The target was a cupin type-2 domain-containing protein from Anaerolineae. Its site combined a patch of beta strands with neighboring loops and the C-terminal tail, and the binder was an antibody Fv.

Target sequence: MKESEVMIKTETVRVRIMSLEPRETADWHYHTEVTDDIFCLTGTIMVRMKEPDEAVELTPGKRCRIKPRRTHQLENPDEETATYLLIQGVGKYDFNVAGI

Starting design: VH: QVQLTESGPGLVAPSQSLSITCTVSGFKLSSSVMHWVRQPPGKGLEWLVVINFYGDEVYNSALKSRLSISKDNSKSQVFLKMNSLQTDDTAMYYCARFNPEAYWGQGTTLTVSS VL: DIELTQSPATLSVTPGDSVSLSCRASQSIENNLHWYQQKSHESPRLLIKYVSTSASGIPSRFSGSGSGTDFTLSINSVETEDFGMYFCQQTIGQALTFGGGTKLEIK

Backbone model:
Amino acid sequence: MKESEVMIKTETVRVRIMSLEPRETADWHYHTEVTDDIFCLTGTIMVRMKEPDEAVELTPGKRCRIKPRRTHQLENPDEETATYLLIQGVGKYDFNVAGI
Amino acid sequence: QVQLTESGPGLVAPSQSLSITCTVSGFKLSSSVMHWVRQPPGKGLEWLVVINFYGDEVYNSALKSRLSISKDNSKSQVFLKMNSLQTDDTAMYYCARFNPEAYWGQGTTLTVSS
Amino acid sequence: DIELTQSPATLSVTPGDSVSLSCRASQSIENNLHWYQQKSHESPRLLIKYVSTSASGIPSRFSGSGSGTDFTLSINSVETEDFGMYFCQQTIGQALTFGGGTKLEIK
């Protein structure tokens, strides 16, 4: 997974373009304060969430919002590079790996 | 099976720079959160730095000016660099993954001596 | 940064004794507290994750309790293989931290 461009980075908001290679994942994690807004730009992004279990496929122009403390995973299920706009805020950014 | 293996120079003179490599197998580095931790002889564990799968880096605030972390996902390698080494940087250096399960490398010893 | 303070620094016991090791956080870490054992010349070994959940393969004589800022590792009926260092670790903050350790030794 690669950060292709940092558009905004403040104490409470992060906006960046991310790149997922074929079959690459952002594994199960959550944030305690920020909301994740994920906008697919190219390719396909599979977003999986827990409590409740939910799966959303994002194609270009589609969006998924993930509330604070909701454990989620992103995956590129395809053989082509996928890119997405990631908006994280408002709140203090943290990163918590969920792996139980 | 998960393996983490550190390799480094062993002995380095003061004021020089350290470069240590962690090679991983049994999991995808590109999807993982990786840490460096050190332990001076006879002392406790000191967390140094983390790199996550977004590429975010968070450093121990006391050492931030001297540390950098990077990785090469295609080679399954994580790199630690530390500048301006002093004798009190002598320690065992570990790479680790703490979630979903805790995995530690065997460590590599760095001695900073003339 | 979140500091973890472990006490006592050293605990001298006879095999068969039961002991408690303390870890105190400088601010609430909720349940994000883990315990490690480290024997001489070895990498740390996870014992307890998330305050009270045993890691795979850990003997039942090890248990954890606490919440917020005050945490305890209990070893019921210490065995000779249990002597070594014990560290707590917090994982809620951006900068992870370890406690200074408690040495469990025979006497």

All structures and effects on binding were computed from a model's assessment of the interface, not measured. Numbering runs sequentially along each chain, and binder residues are marked VH or VL.

At the start, VH F53 and Y54 lay against target M1, H29 and F95. VH D56 formed salt bridges with target R14 and R16, as did VL E30 with target R69.

## Variant 1

VH P100->D with VL N32->Y gave higher predicted affinity. Neither original residue had a consistent target contact. The aspartate, in CDR-H3, formed a salt bridge with target K50, a hydrogen bond with W28 and a backbone bond with G99, while the tyrosine, in CDR-L1, rested against target Y30. Either the polar pairing or the aromatic packing could have helped, and both edits were carried forward.

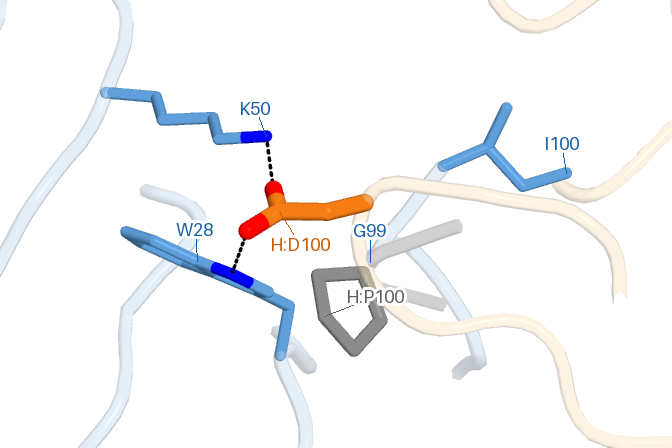
VH P100->D near target W28, K50, G99 and I100 (blue), with the old side chain gray, the new one orange and the old binder overlaid on the new pose. Dashes in these pictures mark polar contacts in a single prediction; only those that persist from model to model count as bonds in the text.

## Variant 2

VH N52->S left predicted affinity about level with the best design so far and was not kept. Both side chains touched target F95 from CDR-H2, suggesting that this contact did not require the amide.

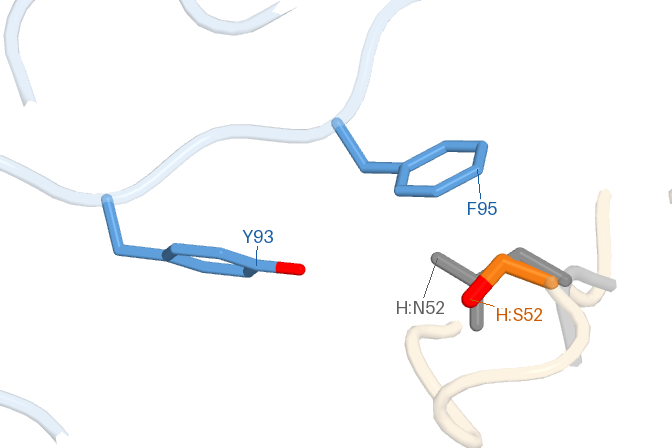
VH N52->S beside target Y93 and F95.

## Variant 3

With VH S31->R, predicted affinity was lower. The CDR-H1 serine had hydrogen-bonded to target E24 and the T25 backbone. Arginine reached the backbone of target E3 and S19 instead, and neighboring VH S30 lost its bonds to target M1. Short, local bonds apparently suited this spot better, and serine stayed.

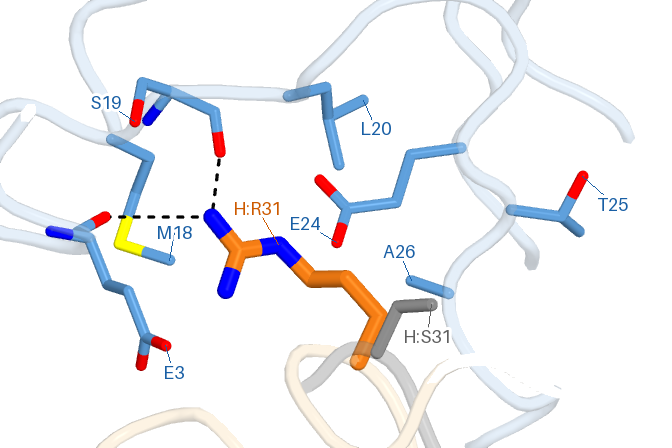
VH S31->R among target E3, S19, E24 and T25.

## Variant 4

Pairing VH N52->L with VH D100->E lowered predicted affinity. Leucine still touched target F95. Glutamate kept the bonds to target W28 and G99 but lost the K50 salt bridge, and VH D56 lost its bond to target Y93. The longer acid may have misplaced its charge, though leucine could also have been responsible. Both edits were dropped.

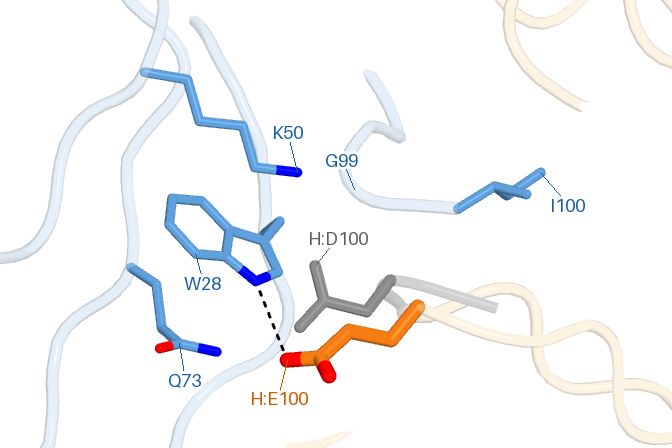
VH D100->E near target W28, K50 and G99.

## Variant 5

Predicted affinity was essentially unchanged by VH V33->I and VL I92->L, so neither was adopted. The VH isoleucine added target V97 to its packing against D27 and F95, and the VL leucine added a backbone bond to target N96, while VL Q94 lost one. The extra packing brought no evident net benefit.

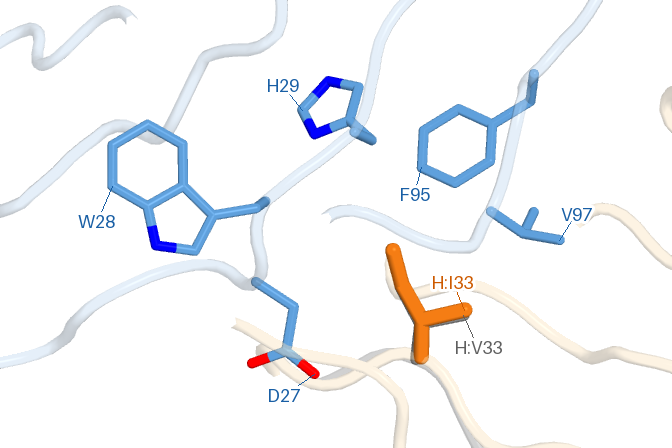
VH V33->I beside target D27, F95 and V97.

## Variant 6

VL I92->H raised predicted affinity and joined the best design so far. This CDR-L3 position kept its backbone bond to target Y30, and histidine added a hydrogen bond to target R69. A polar ring probably suited that charged neighbor better than a hydrocarbon side chain.

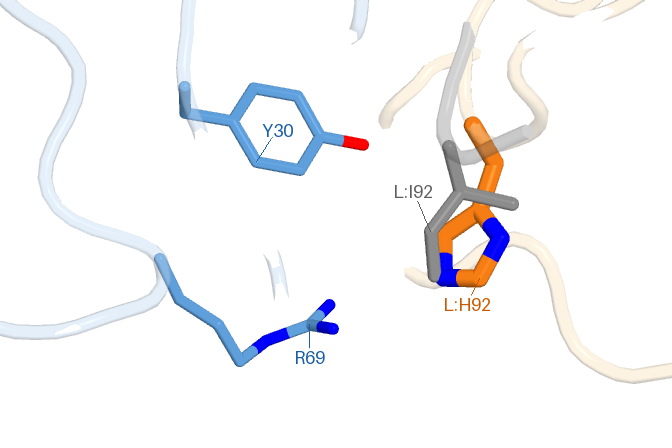
VL I92->H with target Y30 and R69.

## Variant 7

After VH S32->D and VL Y50->W, predicted affinity was far lower. The serine had only grazed target D27, whereas the CDR-L2 tyrosine had lain against target I100 and hydrogen-bonded to the G99 and I100 backbone. The variant could not be placed reliably, so its contacts were unknown. Repulsion between aspartates and loss of the tyrosine hydroxyl were both plausible causes. Neither edit was kept.

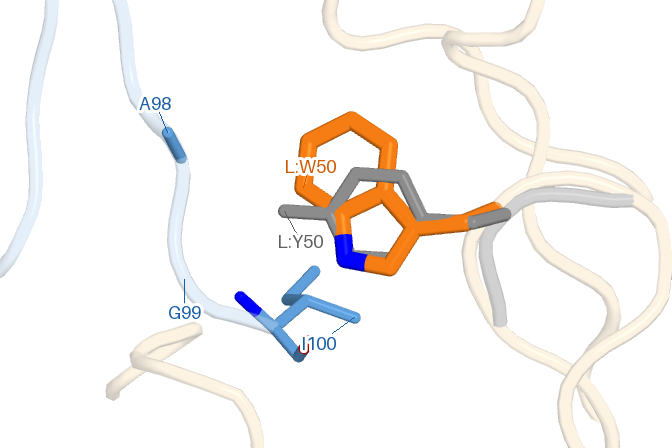
VL Y50->W near target A98, G99 and I100, with the variant overlaid on the earlier design's pose.

## Variant 8

VH S30->E had lower predicted affinity and was discarded. Its backbone bond to target M1 survived, but the serine's side-chain bonds to target M1 and E24 disappeared. Glutamate put a negative charge beside target E24, probably replacing attraction with repulsion.

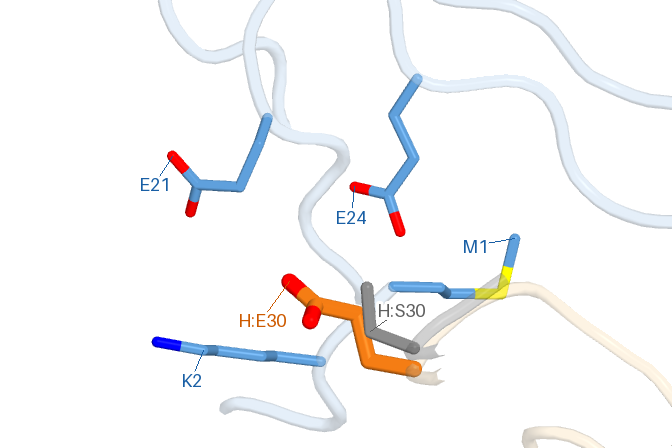
VH S30->E near target M1, K2, E21 and E24.

## Variant 9

Together, VH K28->S and VL Q94->S lowered predicted affinity. Lysine had bonded to the target P22 backbone and lain along E24, while glutamine had packed against target D94 and F95 and bonded to the F95 backbone. The serines retained little beyond the VL backbone bond to target N96. Lost reach at either position could explain the result, and both edits were dropped.

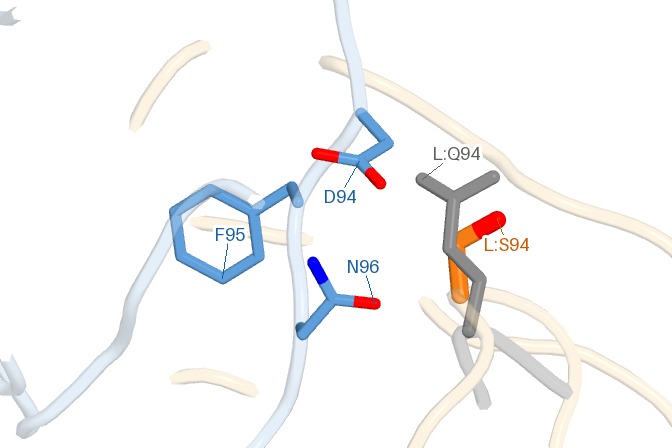
VL Q94->S beside target D94, F95 and N96.

## Variant 10

Far lower predicted affinity followed VH F98->W with VL Q94->R. Tryptophan touched target I100, as phenylalanine had. Arginine formed no salt bridge with target D94, gave up glutamine's contacts and merely brushed N96. That loss was the clearest change, although the larger CDR-H3 ring may also have fitted poorly. The pair was rejected.

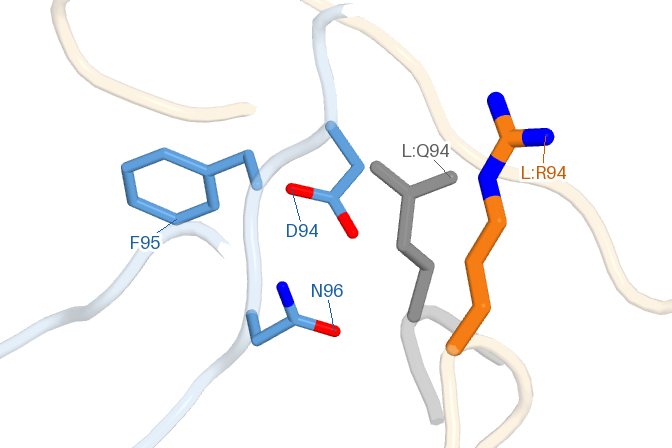
VL Q94->R with target D94, F95 and N96.

## Variant 11

VH F53->Q plus VL Q94->E left predicted affinity much lower. The VH glutamine replaced ring packing against target D27 and H29 with hydrogen bonds, which may not have repaid the cost of taking an amide out of water. The VL glutamate lost the backbone bond to target N96 and placed an acid against target D94. Their effects could not be separated, and neither was retained.

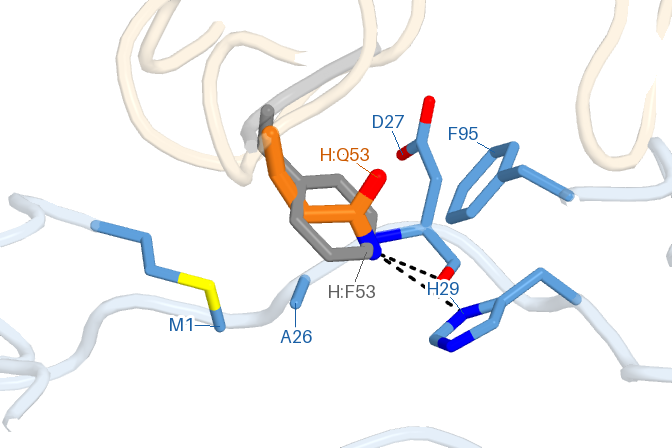
VH F53->Q among target M1, A26, D27, H29 and F95.

## Variant 12

The single edit VL L96->F made predicted affinity far lower. Both residues touched target V97, but with phenylalanine, VH N99 and D100 lost hydrogen bonds to target W28, and VH D100 also lost its bond to target G99. The bulkier ring may have displaced CDR-H3, and leucine stayed.

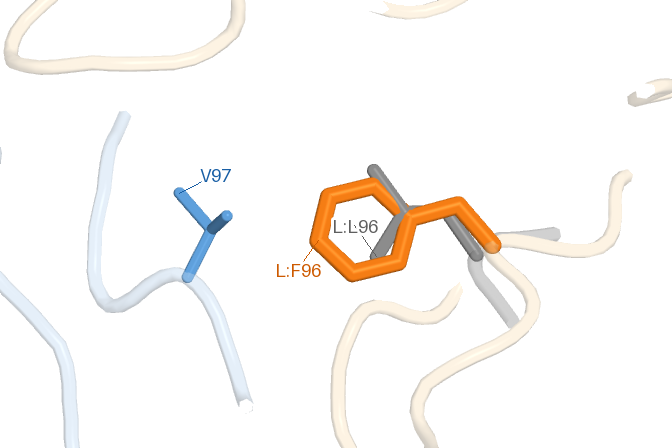
VL L96->F beside target V97.

## Variant 13

For VL T91->I, predicted affinity was lower. Threonine had lightly touched target Y30, V97 and I100, while isoleucine brushed only V97. CDR-H3 also lost hydrogen bonds to target D27 and W28, suggesting that the larger, nonpolar residue disturbed the neighboring loop. Threonine was retained.

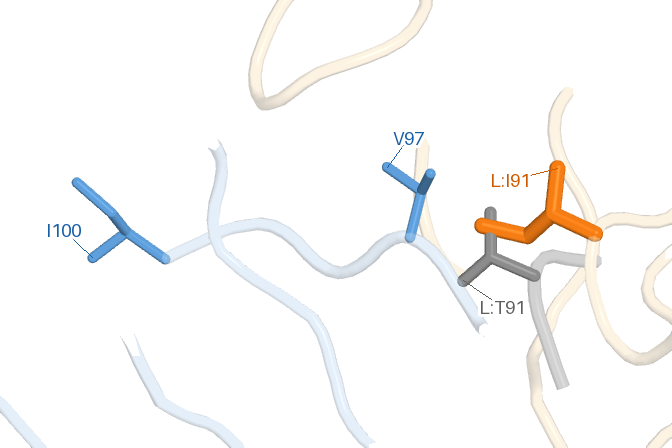
VL T91->I near target V97 and I100.

## Variant 14

VH E101->G produced higher predicted affinity and was carried forward. Both residues only skimmed target G99 and I100, so contacts did not explain the gain. Added flexibility or removal of a charge might have helped. VH D100 lost its bond to target W28 here, as in several rejected variants, so that loss alone was a poor guide to the outcome.

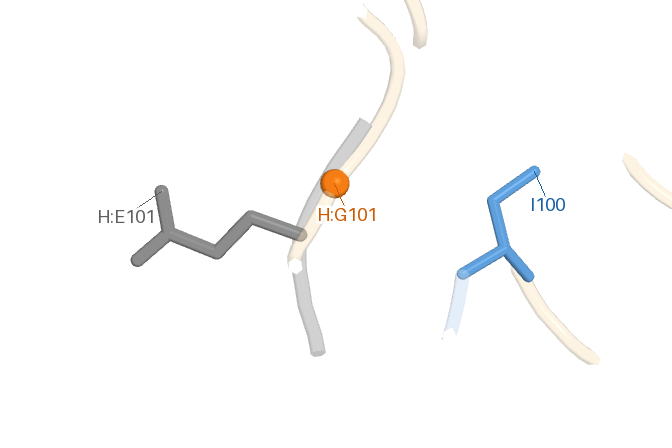
VH E101->G beside target I100.

## Variant 15

With VH V58->F and VH N99->Q, predicted affinity was higher than for the best design so far, and both were kept. Valine had made no lasting contact, whereas phenylalanine reached target Y93 and F95. Glutamine preserved packing against target D27 and G99, adding W28 and a bond to the A98 backbone. VH D56 also gained a salt bridge to target R16, while nearing the like-charged E3. Greater reach at either edited position may have helped.

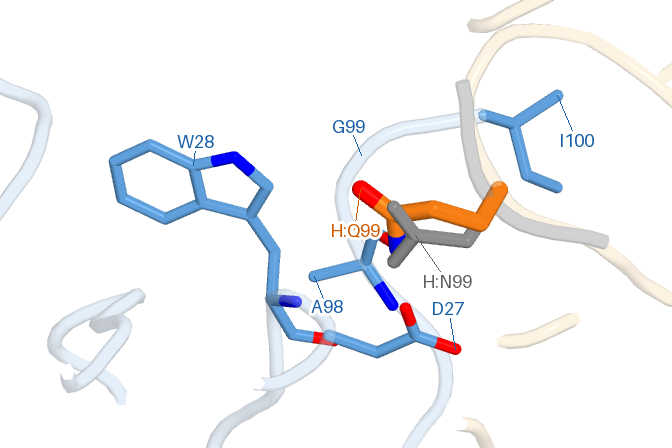
VH N99->Q among target D27, W28, A98 and G99.

## What the predictions favored

Variant 15 was the overall best, with far higher predicted affinity than the start. It carried VH V58->F, N99->Q, P100->D and E101->G, plus VL N32->Y and I92->H.

Final design: VH: QVQLTESGPGLVAPSQSLSITCTVSGFKLSSSVMHWVRQPPGKGLEWLVVINFYGDEFYNSALKSRLSISKDNSKSQVFLKMNSLQTDDTAMYYCARFQDGAYWGQGTTLTVSS VL: DIELTQSPATLSVTPGDSVSLSCRASQSIENYLHWYQQKSHESPRLLIKYVSTSASGIPSRFSGSGSGTDFTLSINSVETEDFGMYFCQQTHGQALTFGGGTKLEIK

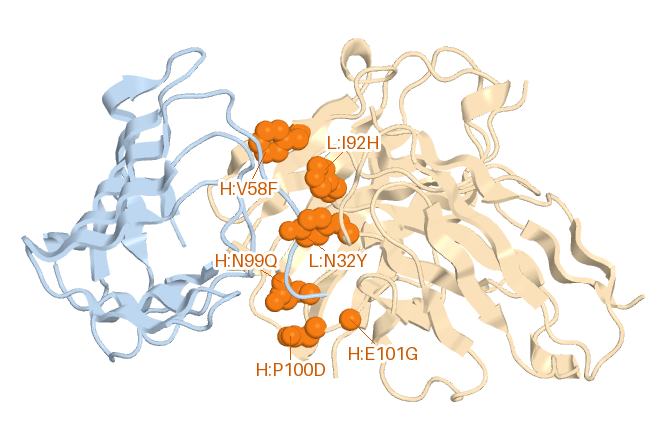
The final complex, with the target pale blue, the binder pale orange and side chains that differ from the start as orange spheres.

The predictions favored aromatic residues at VH 53, 54 and 58 around target F95, with VH D56 facing target R14 and R16. Small hydrogen-bonding serines at VH 30 and 31 suited the loop around target E24. The target's tail was held by VH F98, Q99 and D100 and by VL Y50, Q94 and L96, through packing and bonds to its backbone, with glycine preferred nearby at VH 101. Aromatic VL Y32 and polar VL H92 met target Y30, although neither the histidine's bond to target R69 nor VH D100's salt bridge persisted in the final model.

Preferences drawn from paired edits or unedited positions remained tentative. Within that limit, the predictions favored avoiding long, charged residues at VH 30 and 31, avoiding extra bulk at VL 91 and 96, and keeping glutamine at VL 94 and the existing rings at VH 53 and VL 50.